The target is a bacterial dinitrogenase iron-molybdenum cofactor biosynthesis domain-containing protein.

Target sequence: MKIAIPIFKDRVAPHFGSSSEVLLVEIRSGSVHQEAKWDVGGQGPLEMARRLLDLGVDKIICGGIDRFYREWLINKGVSVDDNRKGKASEIIQKMLRDKKMFSPLKKGGN

Starting minibinder: SEFEKLLGNPNLEDPDKHLEEYKKLLKKLAEEEKSPKLKKAYKEGLAIVEKLMEKKGQITPLELMDAVDEIYRRYKAAQ

Co-folded model of the target and the binder:
């Protein structure tokens, strides 16, 4: 699963399309397999959306996003997790931890 | 460029007005452009805008974004 997070420095960008950097994270088997920063160099939210689609992302984690850009991305098959704030790495780690909490198996069993 | 900036941030609050602005700009660019490939892309973009404008007041923001995306892709392919 490929996740894109528009960022400013190490934090989620407050507005979708207002920054040029994106953290790309590939998740495999419930863990981070690879991550990289990309300077996608956009001029507005539609340009950002277009470039993320071209990168083949499955999910976008972002700050504020206009409802029409959100719907447009969803219509293109991309999941949008908007209105997030804070360090991008912490959001990814929390997401992975929450998914593991639904596992029927825990270390050490019952 | 000013054209790329306009394509990257369409006016979703008033799609019909935004298309009128695109029409004016694309006509000017098509007239002024010397490169045959880029001139053709501007003319194709103009045709897309004119076809969408036939809906008169019933253009949705999603339709505008699809049209703008197509215009952009033709423009980038011609550069």
């Amino acid at each position: 699963m490929k996740i894109a997070i528009p960022i400013f420095k190490d934090r989620v960008a407050p507005h979708f399309g207002s920054s040029s950097e994106v953290l790309l994270v590939e998740i495999r088997s419930g863990s981070v397999h690879q991550e990289a920063k990309w300077d996608v160099g956009g001029q507005g939210p539609l340009e950002m959306a277009r470039r993320l689609l071209d990168l083949g992302v499955d999910k976008i984690i972002c700050g504020g996003i206009d409802r029409f850009y959100r719907e447009w991305l969803i219509n293109k098959g991309v999941s949008v997790d908007d209105n997030r704030k804070g360090k991008a790495s912490e959001i990814i780690q929390k997401m992975l931890r929450d998914k593991k909490m639904f596992s029927p198996l825990k270390k050490g069993g019952n | 460029s000013e054209f790329e900036k306009l394509l990257g941030n369409p006016n979703l609050e008033d799609p019909d007005k935004h298309l009128e602005e695109y029409k004016k700009l694309l006509k000017k660019l098509a007239e002024e452009e010397k490169s045959p490939k880029l001139k053709k892309a501007y003319k194709e973009g103009l045709a897309i805008v004119e076809k969408l404008m036939e809906k008169k007041g019933q253009i949705t923001p999603l339709e505008l974004m699809d049209a703008v995306d197509e215009i952009y892709r033709r423009y980038k392919a011609a550069q």

Every structure and mutation effect here is inferred from computer predictions, not measured.

The first variant changes the binder's asparagine 9 to glutamate. Asn9 sits in a loop and rests against the target's Pro45. Is predicted binding diminished?

Result: Yes, diminished. The variant has no reliable placement on the target, so its contacts can't be read. A negative charge may be a poor neighbour for proline's nonpolar ring. The starting design remains the incumbent, the best so far.

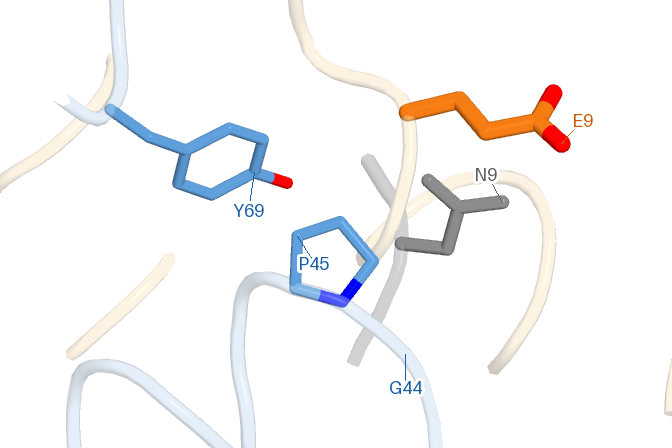
Asparagine 9 to glutamate, with the old side chain gray, the new one orange and the target's Gly44, Pro45 and Tyr69 blue. The close-ups each come from a single predicted structure, whose polar contacts are dashed; some don't hold up in repeat predictions, and the text doesn't count them.

Leu25, in the binder's second helix, makes no consistent contact with the target. What is the binding outcome of changing leucine 25 to isoleucine?

Result: Improved predicted binding, and the variant becomes the incumbent. Ile25 has no regular partner on the target either, so direct contacts don't explain the gain. Its different branching may suit the binder's own packing.

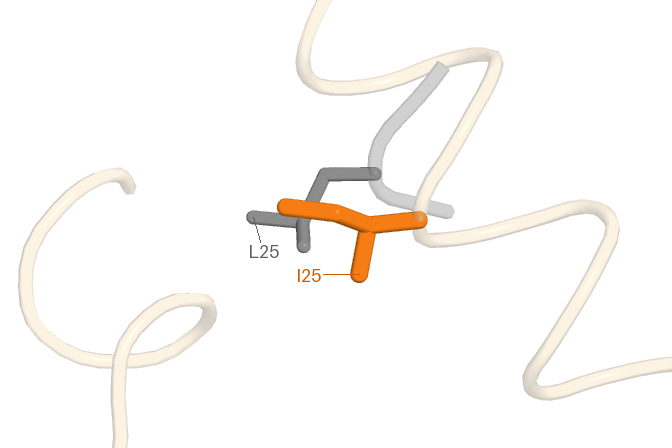
Leucine 25 to isoleucine, with no target residue close enough to draw.

Gly8, in the binder's first helix, forms backbone-to-backbone hydrogen bonds with the target's Leu46 and Glu47. Is the glycine 8 to isoleucine variant a stronger binder?

Result: No, it is predicted to be weaker, and Gly8 stays. Ile8 only grazes the target's Gln43 and Leu46. The binder's Asn9 also loses its contact with Pro45, although its Tyr72 gains a hydrogen bond to the target's Glu47. Glycine's tiny size probably lets the two backbones approach closely enough to bond.

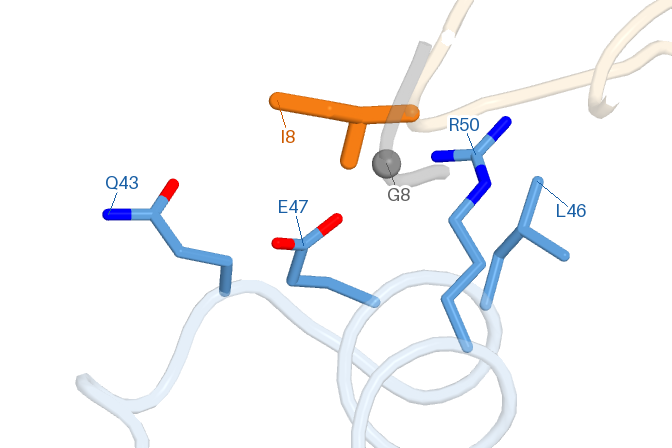
Glycine 8 to isoleucine, beside the target's Gln43, Leu46, Glu47 and Arg50.

Next door, the binder's Leu7 hydrogen bonds through its backbone to the target's Arg50. Would you expect leucine 7 to glutamine to loosen the binder's hold?

Result: No, the modelled hold tightens, and Gln7 is carried forward. The bond to Arg50 survives, while Gly8 loses its bond to the target's Glu47. These contacts don't account for the improvement; perhaps a large, greasy side chain is unhelpful here.

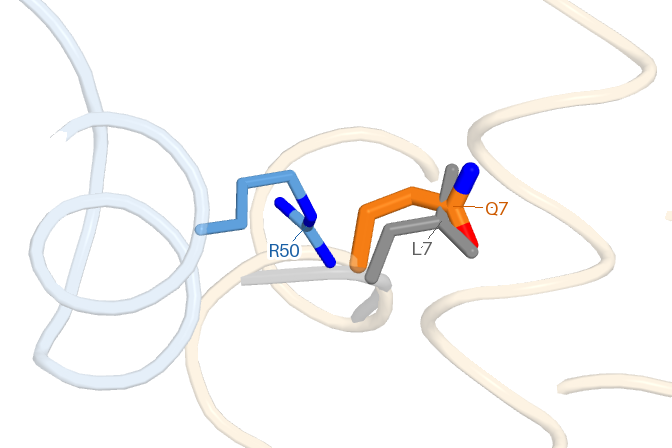
Leucine 7 to glutamine, near the target's Arg50.

Met65, in the binder's fourth helix, nestles against the target's aromatic Phe68, Tyr69 and Trp72. Is binding diminished in the methionine 65 to phenylalanine variant?

Result: Yes, predicted binding is greatly diminished, and the incumbent stands. No dependable bound arrangement emerges. Both side chains are hydrophobic, but flexible methionine can probably bend to fit among these rings in a way that rigid phenylalanine cannot.

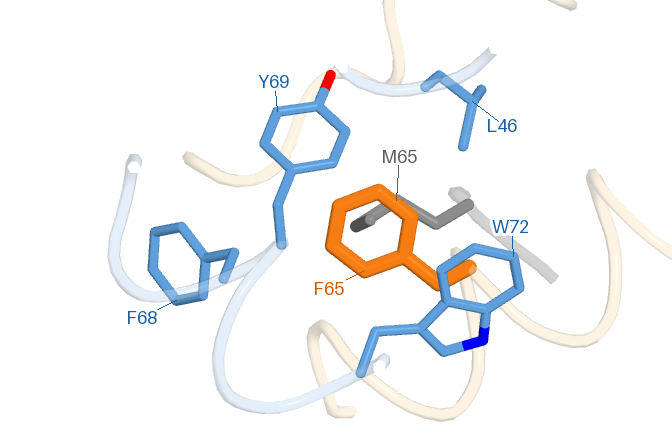
Methionine 65 to phenylalanine, among the target's Leu46, Phe68, Tyr69 and Trp72.

Further along that helix, the binder's Tyr72 lies against the target's Arg50. How does tyrosine 72 to glutamate affect binding?

Result: Severely impaired binding is predicted, so Tyr72 stays. Glu72 still touches Arg50, but it brings a negative charge close to the target's Glu47, and the binder's Gly8 loses its backbone bond to Leu46. Repulsion between the glutamates likely outweighs any attraction to the arginine.

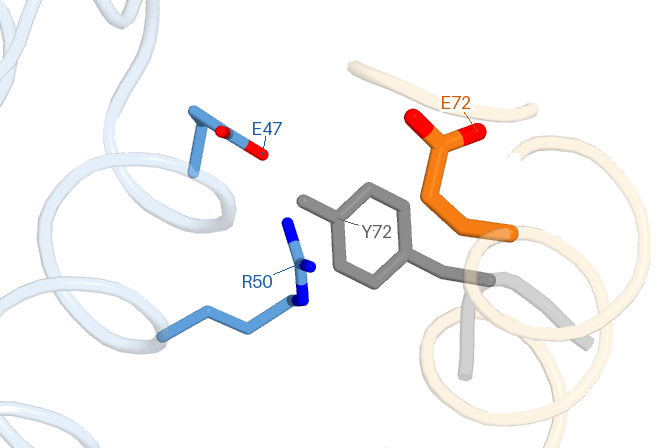
Tyrosine 72 to glutamate, with the target's Glu47 and Arg50.

Tyr22 belongs to the binder's second helix and has no lasting contact with the target. Does tyrosine 22 to methionine make a stronger binder?

Result: Yes, stronger in the prediction, and this is the new incumbent. Met22 doesn't engage the target either. Any benefit is presumably indirect, perhaps through how the binder's helices settle together.

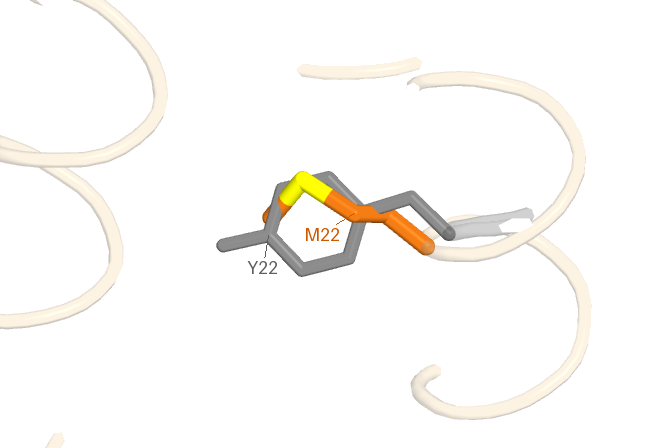
Tyrosine 22 to methionine, with no target residue near enough to show.

Asp69, on the binder's fourth helix, forms a salt bridge with the target's Arg50 and leans on its Trp72. Would you expect aspartate 69 to glutamine to loosen the hold?

Result: Yes, the computed hold loosens sharply, and the mutation is dropped. Where this variant sits on the target is uncertain. Glutamine can form hydrogen bonds, but it is longer and uncharged, so losing the salt bridge is a likely cause.

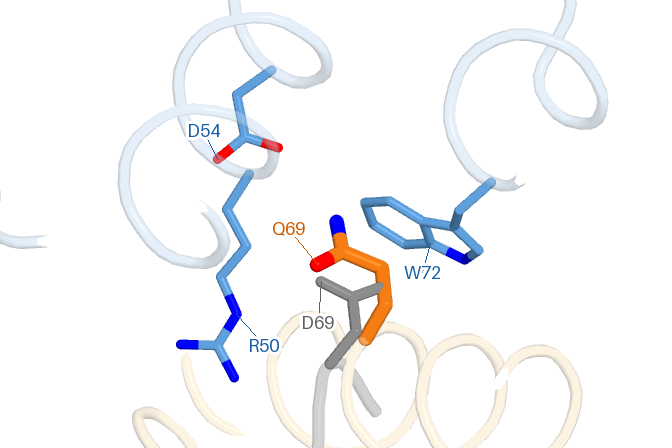
Aspartate 69 to glutamine, beside the target's Arg50, Asp54 and Trp72.

From the binder's loop, Leu12 reaches the target's Phe68 and Tyr69. Is binding diminished by changing leucine 12 to histidine?

Result: Yes, predicted binding falls a long way, and Leu12 is retained. The variant finds no convincing position on the target. Histidine is flatter and more polar than leucine, which probably makes it a poor cover for this aromatic patch.

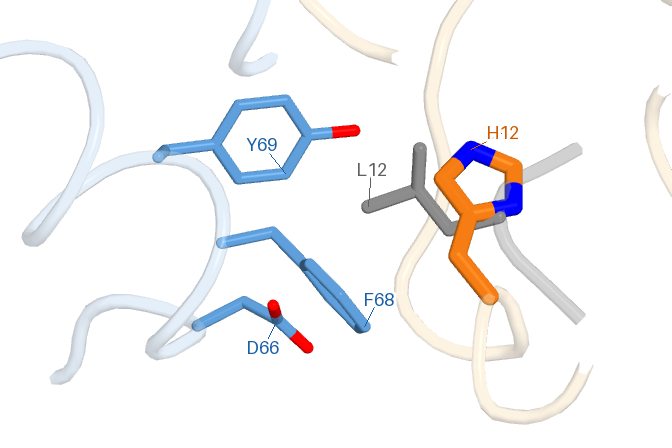
Leucine 12 to histidine, near the target's Asp66, Phe68 and Tyr69.

Another variant returns to the binder's Asp69, partner of the target's Arg50 and Trp72. What happens to binding with aspartate 69 to leucine?

Result: Predicted binding is badly impaired, with no trustworthy bound structure, and Asp69 stays. Leucine could in principle lie against tryptophan, but it cannot pair with arginine's charge. With polar and nonpolar neutral replacements both faring poorly, the negative charge looks like the important feature.

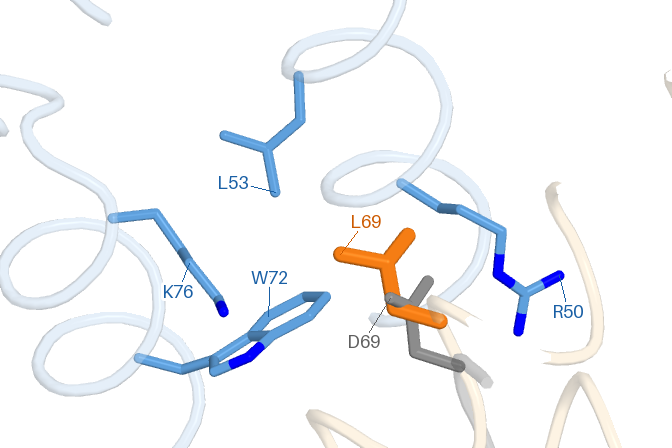
Aspartate 69 to leucine, with the target's Arg50, Leu53, Trp72 and Lys76.

The incumbent now carries Met22, and its Met65 still contacts the target's Phe68, Tyr69 and Trp72. In this background, is the methionine 65 to phenylalanine variant a stronger binder?

Result: No, it is predicted to be far weaker and is set aside. Its placement is again unreliable, which suggests that the change at binder position 22 does nothing to make room for the ring.

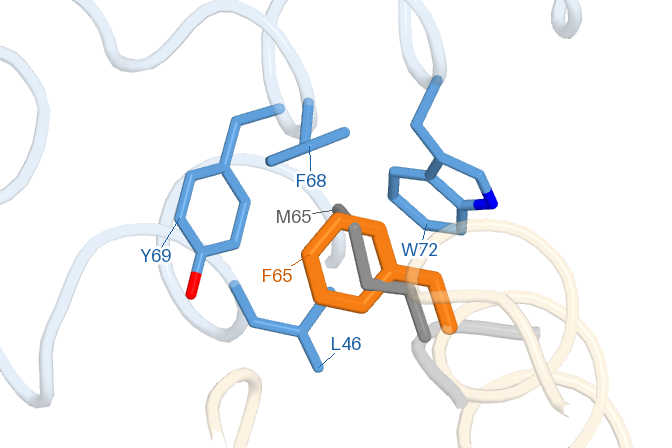
Methionine 65 to phenylalanine, facing the target's Leu46, Phe68, Tyr69 and Trp72.

Back in the first helix, the binder's Gln7 holds the target's Arg50 through a backbone hydrogen bond. Would glutamine 7 to serine loosen the binder's grip?

Result: No, the predicted grip tightens, and Ser7 joins the incumbent. The backbone bond is the same, so the contacts offer no explanation. A smaller side chain may simply fit better near the end of this helix.

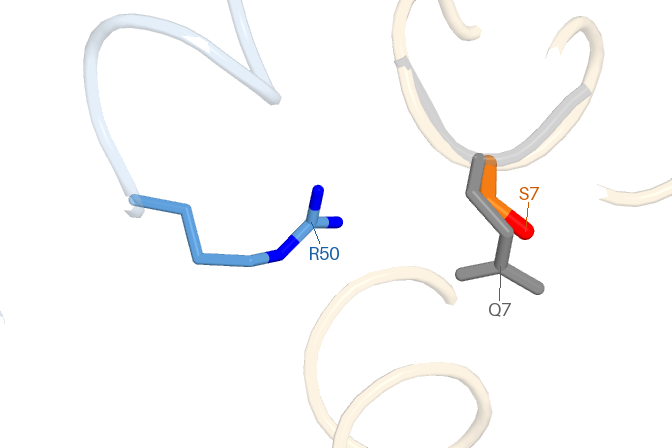
Glutamine 7 to serine, beside the target's Arg50.

Changing the binder's serine 7 to alanine removes a hydroxyl group from the residue whose backbone bonds to the target's Arg50. Is binding diminished?

Result: No, predicted binding is essentially undiminished, though with no clear gain the incumbent keeps Ser7. Ala7 makes the same backbone bond. The hydroxyl seems dispensable, and small size fits the results at this position better than polarity alone does.

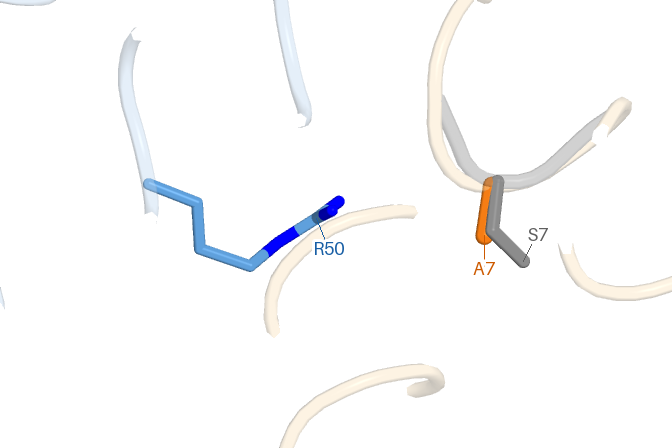
Serine 7 to alanine, next to the target's Arg50.

The binder's Ala47, in its third helix, has no persistent contact with the target. What is the binding outcome of alanine 47 to glutamate?

Result: Predicted binding is about unchanged, and the mutation is not kept. The new glutamate picks up no target partner, so its charge and extra bulk probably lie too far from the interface to matter.

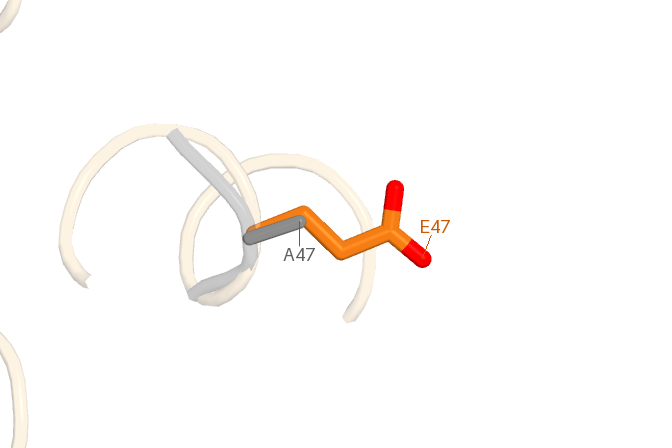
Alanine 47 to glutamate in the binder, with no target residue within drawing range.

Pro10, in the binder's loop, sits against the target's Leu46. Is the proline 10 to tyrosine variant a stronger binder?

Result: No, it is computed to be much weaker, and Pro10 remains. The variant cannot be placed on the target with any certainty. Proline restricts the backbone and may hold this loop in shape, whereas tyrosine frees the backbone and adds a bulky ring.

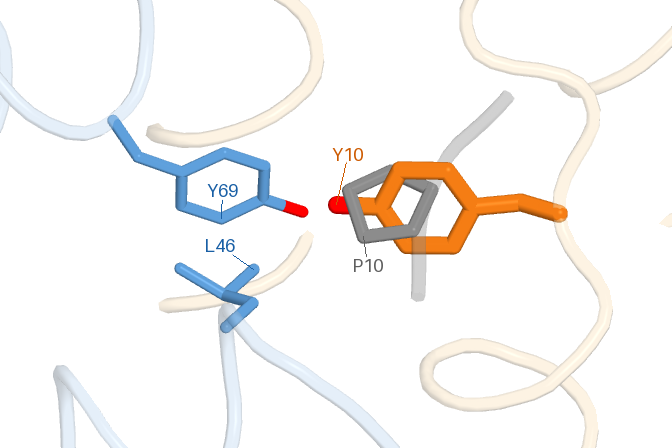
Proline 10 to tyrosine, with the variant laid onto the earlier design's pose near the target's Leu46 and Tyr69.

Leu62, early in the binder's fourth helix, touches the target's Phe68, Glu71 and Trp72. Would you expect leucine 62 to phenylalanine to loosen the hold?

Result: Yes, the modelled hold loosens, so Leu62 stays. Phe62 meets the same target residues, leaving the reason unclear. The broader, stiffer ring may match their surface less closely.

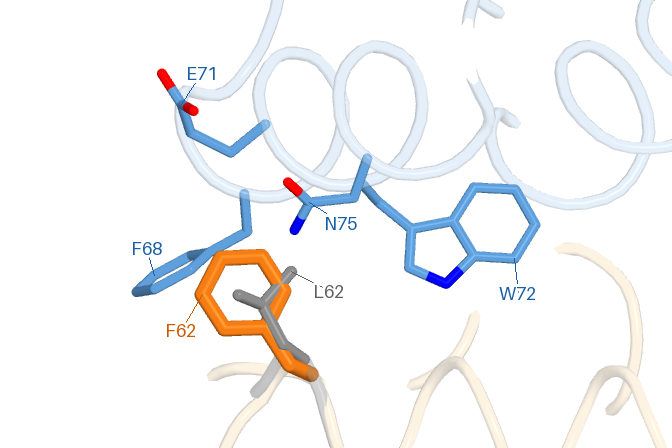
Leucine 62 to phenylalanine, beside the target's Phe68, Glu71, Trp72 and Asn75.

With Ser7 now in place, the binder's Met65 continues to lie against the target's Phe68, Tyr69 and Trp72. Is binding diminished by methionine 65 to phenylalanine in this setting?

Result: Yes, predicted binding is greatly diminished, and Met65 is kept. This time the contacts can be read: Phe65 retains the aromatic partners and also reaches the target's Leu46. Elsewhere, however, the binder's Gly8 loses a backbone bond to the target's Glu47, which the incumbent has regained, and its Asn9 and Leu62 come away from the target's Pro45 and Phe68, respectively. The ring seems to gain a local contact by nudging the rest of the interface out of place.

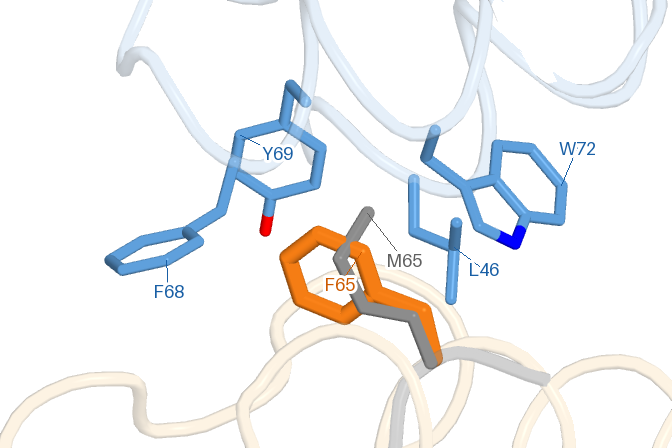
Methionine 65 to phenylalanine, shown with the target's Leu46, Phe68, Tyr69 and Trp72.

The best design overall carries leucine 7 to serine (by way of glutamine), tyrosine 22 to methionine and leucine 25 to isoleucine. It is predicted to bind far better than the starting design, and its interface is modelled with confidence.

Final sequence: SEFEKLSGNPNLEDPDKHLEEMKKILKKLAEEEKSPKLKKAYKEGLAIVEKLMEKKGQITPLELMDAVDEIYRRYKAAQ

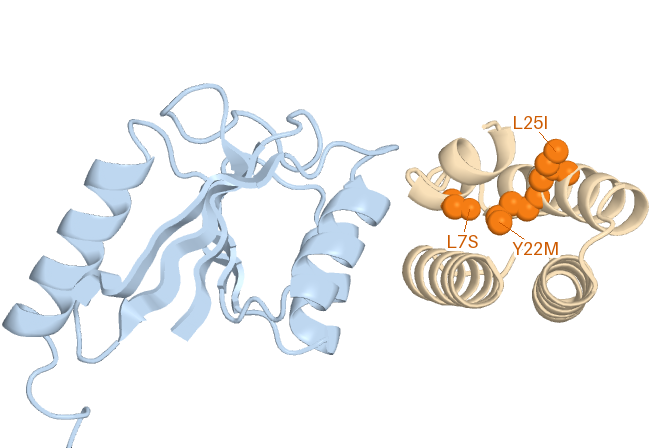
The whole final complex, with the target pale blue, the binder pale orange and the side chains that differ from the start as orange spheres.

So what does this target want from a binder? Over its aromatic patch of Phe68, Tyr69 and Trp72, the predictions favor nonpolar side chains without aromatic rings: leucine at binder positions 12 and 62, and flexible methionine at 65. Around the target's Pro45, Leu46 and Glu47, they favor a close approach, with the binder's Gly8 bonding backbone to backbone and its Asn9 and Pro10 resting alongside.

The target's Arg50 is best met by a negatively charged aspartate at binder position 69, tyrosine at 72 and the backbone of a small residue, serine or alanine, at 7. In the modelled complex, the binder's Asp66 and Arg73 add salt bridges to the target's Lys76 and Asp54, while its Pro61 and Val68 cover the target's Phe68 and Leu46, though no variant tests these positions.

The predictions argue against bulk at binder positions 8 and 10, histidine at 12, phenylalanine at 62 or 65, a neutral residue at 69, and glutamate at 9 or 72. They favor keeping the side chains that already touch the target and adjusting those that support them, as Ser7, Met22 and Ile25 may do.